# Mutating a minibinder against a myelin-associated glycoprotein-like protein

The target was a myelin-associated glycoprotein-like protein from Ovalentaria.

Target sequence: MDSHLFITAPKKMEALSGSCLHIPCNFTAKPEDEFNSTRQTFGVWMKSDSRFAVNPNNVVFNSSGRVNKYPMNITGNLSQKNCSTLFSNLTTSHTDTYFFRVENWPYIATALCDPLQITVKDSPWSPSIHISAGDLKEKQSVSITCSALTPCPHSPPQLTWNLHPDSHSETEENTDGTFTTKLQQNITLSHTHDGYNISCSATYPVNGGRNKTAETQQTLSVSCK

Starting binder: MIKEIIEKYSDNTAEAFKLIEKLIENVPITQEKLEKIFKENGFELSYDTKDELRELFKEVRGR

All structures and outcomes described here were computed predictions, not measurements.

## 1. F17R

Carrying F17R, the binder was probably far weaker than the starting design. In its second helix, F17 had rested against target F52 and A53. With arginine, no reliable binding pose emerged, plausibly because a charged side chain suited this nonpolar patch poorly. The starting design remained the current lead.

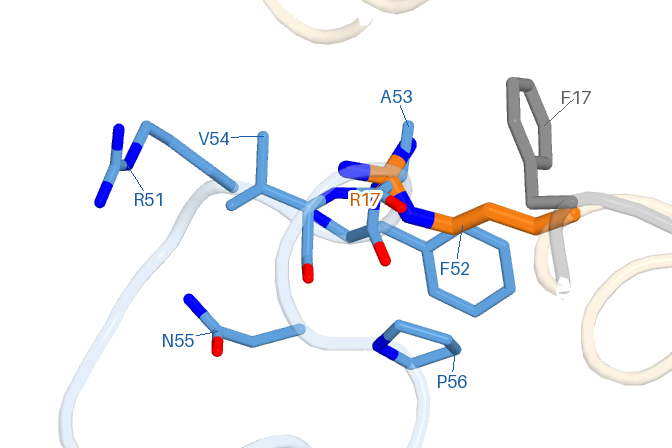
F17R overlaid on the earlier pose, with the old side chain gray, the new one orange, and target residues, including F52 and A53, blue. In every panel, a dashed line is a polar contact in that particular model; only those that persist from model to model count as bonds in the text.

## 2. Y9S+Y47E+D48G

With Y9S+Y47E+D48G, the design ranked far above the current lead in predicted binding and replaced it. In helix 1, S9 still met target W105. In helix 4, Y47 had leaned on target H4, whereas E47 made a backbone hydrogen bond to target E34. G48 gave up the aspartate's hydrogen bond to H4.

The binder shifted, bringing its F38 and L45 against target W105 and its S46 against target E34. Binder A14 eased away from target F52, and binder K18 left target P56 and N57. Smaller side chains may have allowed this reseating, but no single mutation could be credited.

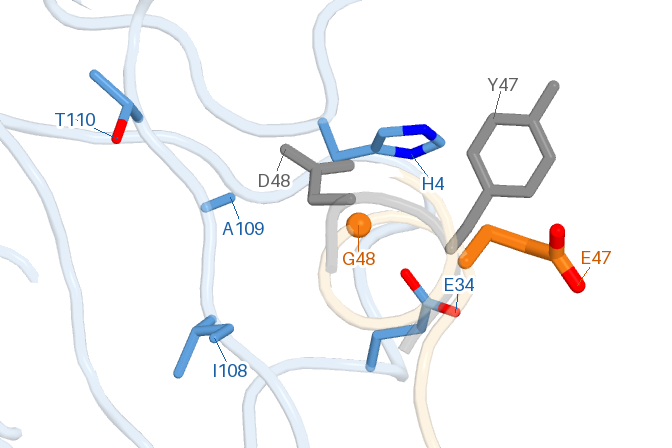
D48G and Y47E near target H4, E34 and I108.

## 3. D11E+E52M+L56I

With D11E+E52M+L56I present, the binder's hold was predicted to loosen sharply. Loop residue D11 had formed a salt bridge with target R66, and helix 4 residue E52 another with target R101, while binder L56 only grazed target A53. The variant had no dependable pose. Methionine cannot form a salt bridge, which may have contributed.

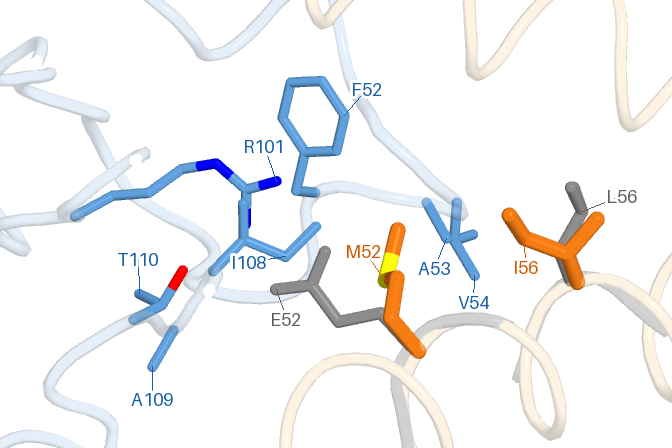
E52M and L56I overlaid on the earlier pose, near target A53 and R101.

## 4. D11Y+F38D+E47D

Put simply, D11Y+F38D+E47D made the modelled binder stick much less tightly. In the current lead, D11 paired with target R66, F38 in helix 3 lay against target W105, and E47 bonded to target E34. No convincing complex formed. Removing a charge beside arginine and adding one beside tryptophan were both plausible costs.

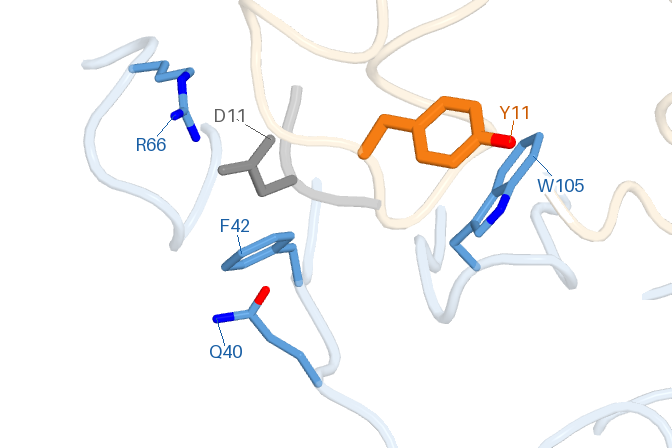
D11Y overlaid on the earlier pose, near target Q40, F42 and R66.

## 5. S10Q

With S10Q, the binder was expected to bind more avidly, and it became the current lead. Both serine and glutamine at this helix 1 position touched target W105. The longer glutamine may have covered the indole ring better, although the contacts did not establish why it helped. Binder D11 meanwhile lost its salt bridge to target R66, suggesting that this pairing was dispensable.

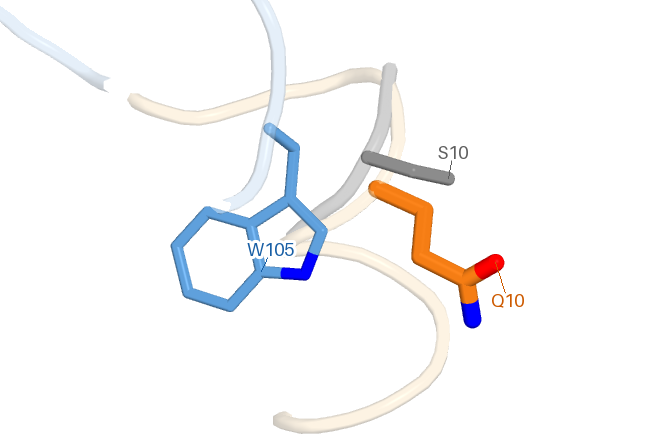
S10Q beside target W105.

## 6. D11E+D51S+E55D

Carrying D11E+D51S+E55D, the binder was probably much weaker than the current lead. Its E11 preserved the backbone hydrogen bond to target R66. In helix 4, S51 lost the aspartate's hydrogen bond to target H4, position 55 stayed peripheral, and E47 gained contact with H4. The lost bond may have mattered, but its effect was not isolated.

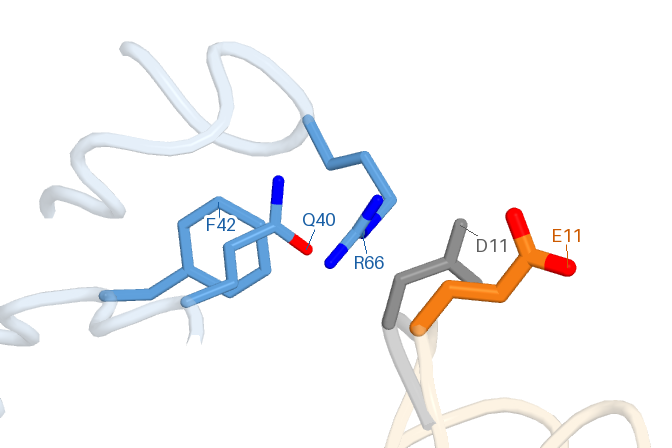
D11E near target Q40, F42 and R66.

## 7. S9N+A14K+E52D

With S9N+A14K+E52D, the design likely ranked far below the current lead as a binder. Its S9 had contacted target W105, A14 had skimmed target F52, and E52 had paired with target R101. The variant could not be placed reliably. A long, charged lysine beside the target's phenylalanine was one possible cause.

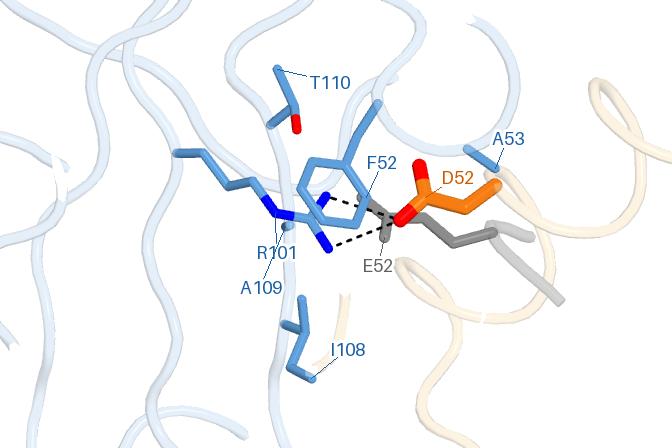
E52D near target F52, R101 and I108.

## 8. A14V+E47Q+E52D

With A14V+E47Q+E52D present, the predicted hold stayed about the same. Binder V14 made fuller contact with target F52, Q47 met target H4 in place of the bond to E34, and D52 kept the salt bridge to target R101. Binder T13 and L56 lost contact with target I108 and A53, respectively. Gains and losses may have cancelled, and the mutations were not kept.

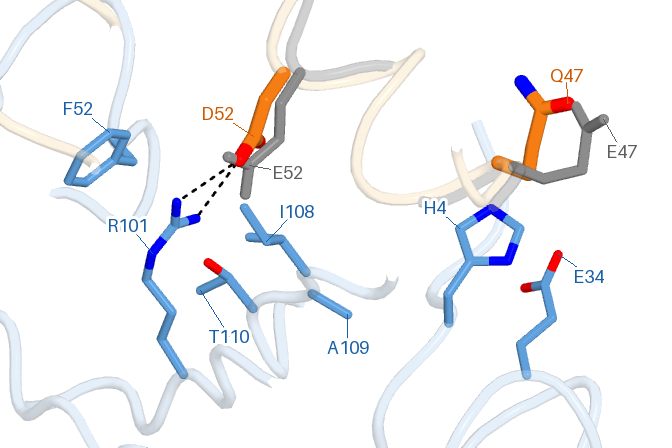
E52D and E47Q near target H4, E34 and R101.

## 9. T49Y

T49Y made the modelled binder stick less tightly. In helix 4, T49 had hydrogen-bonded to the backbone of target P106 and I108, and also shared a main-chain bond with I108. Tyrosine still lay against target W105 and I108 but made none of these bonds, probably because its hydroxyl sat too far out. Binder T13 and S46 also lost contacts, and gains at D11 and E47 did not compensate.

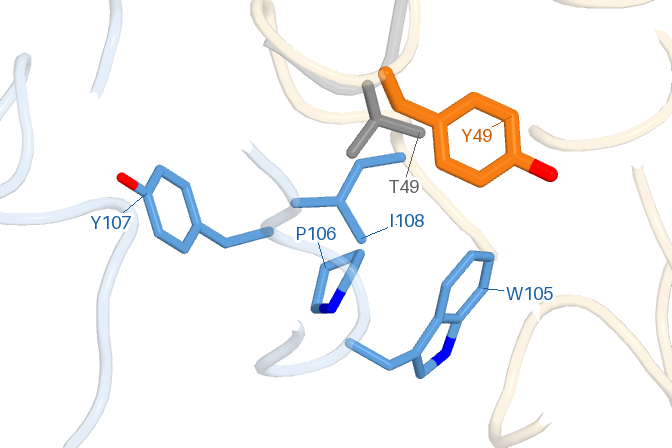
T49Y beside target W105, P106, Y107 and I108.

## 10. F17M+L45S+S46K

With F17M+L45S+S46K, the binder was expected to bind far less avidly. Its F17 had covered target F52 and A53, while loop residues L45 and S46 had, respectively, touched target W105 and hydrogen-bonded to the backbone of target P106. No credible pose remained. Losing an aromatic ring, a nonpolar side chain or a short hydrogen-bond donor could each have hurt.

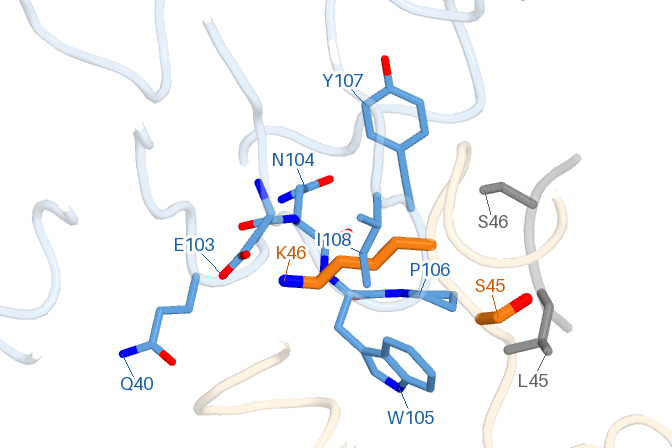
S46K and L45S overlaid on the earlier pose, near target W105, P106 and Y107.

## 11. F38L+L45Y+E47Q

Carrying F38L+L45Y+E47Q, the binder was probably far weaker than the current lead. Its F38 and L45 had both pressed on target W105, but neither replacement held a consistent contact. Binder S46 lost its main-chain bond to target P106 and its contacts with target E34 and Y107. Binder Q47 traded target E34 for H4, and D11 regained its salt bridge. Since E47Q had been tolerated in variant 8, the changes around W105 were the likelier cause.

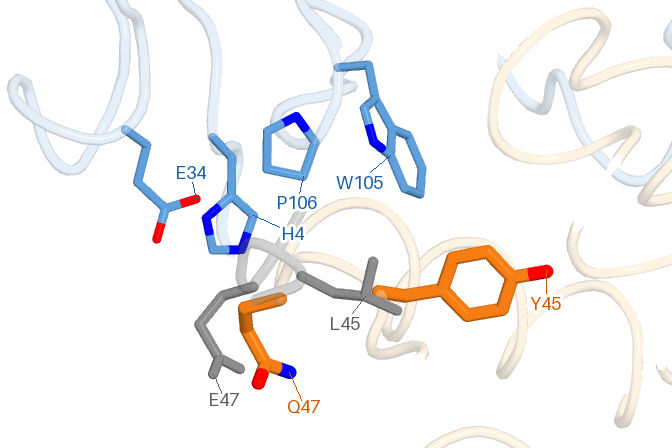
E47Q and L45Y near target H4, E34, W105 and P106.

## 12. N12D

With N12D, the design likely ranked alongside the current lead as a binder. This loop position stayed against target R66 and added a salt bridge to it, as did binder D11, while binder E55 settled against target A53. The added charge pairing brought no clear benefit, perhaps because it cost favorable interactions with water. The mutation was not kept.

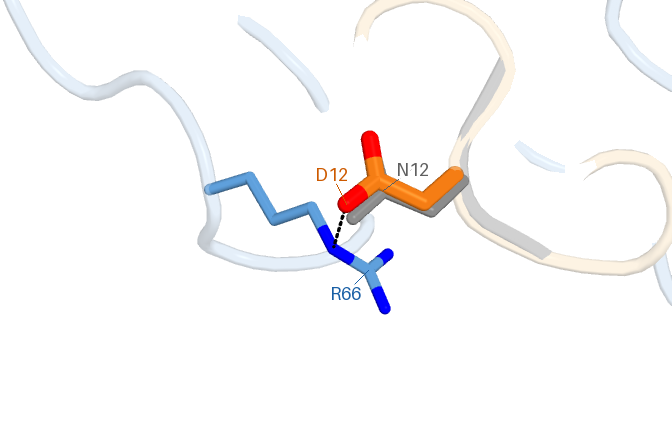
N12D beside target R66.

## 13. E52D

With E52D alone, the binder's computed hold was essentially unchanged. The shorter acid still reached target R101, and binder E47 gained contact with target H4. The current lead kept glutamate, but this tolerance suggested that variant 7 had suffered from S9N, A14K or the combination of mutations.

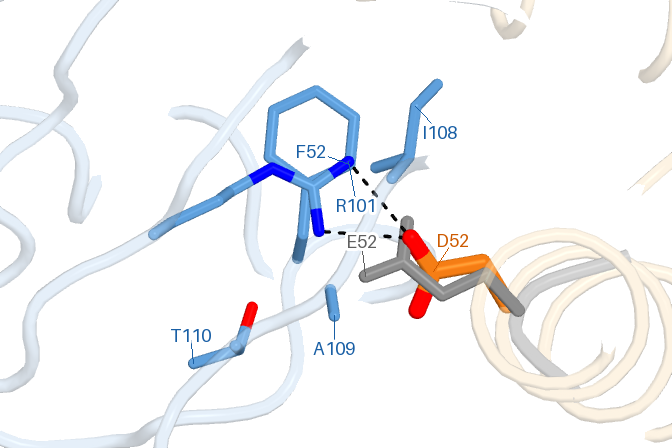
E52D near target R101, I108 and T110.

## 14. A14K+F38K+E55Q

In short, A14K+F38K+E55Q made the modelled binder stick much less tightly. Its A14 and E55 had only brushed the target, whereas F38 had rested on target W105. No trustworthy pose was found. Both lysines put charge where nonpolar residues had faced aromatic rings, a possible liability shared with variants 4 and 7.

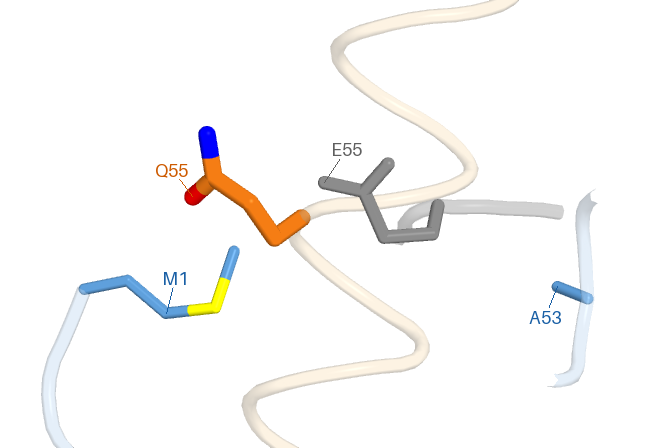
E55Q overlaid on the earlier pose, near target M1 and A53.

## 15. F43Y+S46D+L56W

With F43Y+S46D+L56W, the binder was predicted to bind far less avidly. Loop residues F43 and S46 had engaged target W105 and P106, respectively, and binder L56 had touched target A53. The variant had no well-defined pose. Aspartate normally cannot donate a hydrogen bond as the serine hydroxyl can, though added polarity at position 43 or bulk at 56 might also have interfered.

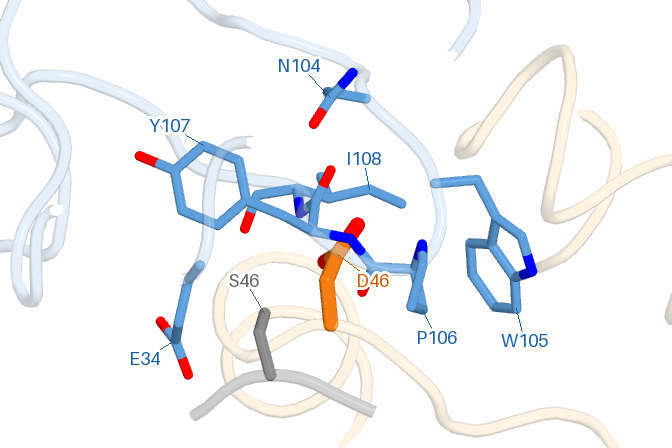
S46D overlaid on the earlier pose, near target E34, P106 and Y107.

## 16. D11E

Carrying D11E, the binder was probably weaker than the current lead. Either acid in this loop made the backbone hydrogen bond to target R66, so the contacts did not explain the decline. The result suggested that D11E had contributed to the larger losses in variants 3 and 6.

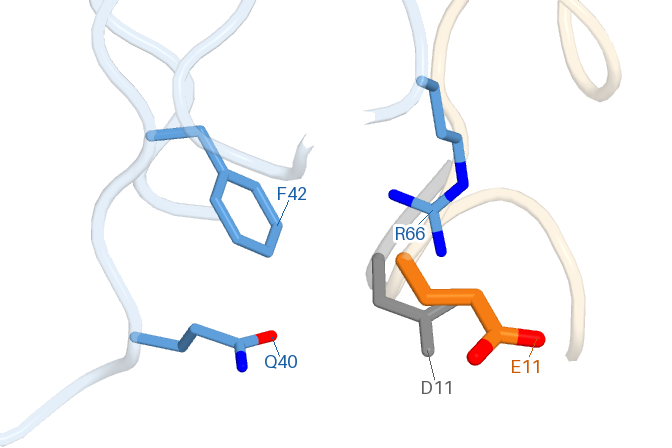
D11E beside target Q40, F42 and R66.

## The final design and what the predictions favored

The best design was variant 5, carrying Y9S+S10Q+Y47E+D48G. It had a confidently modelled interface and ranked far above the start in predicted binding.

Final binder: MIKEIIEKSQDNTAEAFKLIEKLIENVPITQEKLEKIFKENGFELSEGTKDELRELFKEVRGR

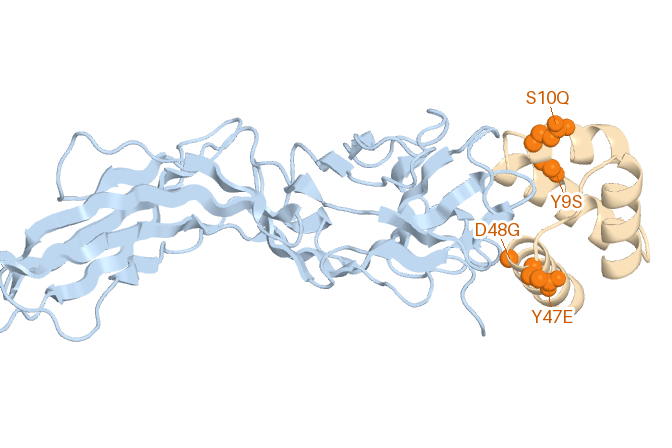
The final complex, with the target pale blue, the binder pale orange, and side chains changed from the start as orange spheres.

The predictions favored surrounding target W105 with nonpolar binder residues F38, F43 and L45, joined by S9 and Q10. They also favored small hydroxyl side chains at binder positions 46 and 49, bonding to the target backbone at P106 and I108. Binder T13 and aromatic F17 covered target F52, with L56 against target A53. The binder's E47 and G48 were favored together with S9, without separate evidence for each.

Among the binder's polar contacts, either acid served at position 52 opposite target R101, D51 bonded to target H4, and aspartate outperformed glutamate at position 11. Extra salt bridges to target R66 offered no clear predicted gain. The predictions argued against a bulky ring at binder position 49 and, less directly because the mutations came in groups, against charge at 14, 38 or 46 and replacement of L45. Arginine at 17, facing the target's nonpolar patch, was strongly disfavored on its own.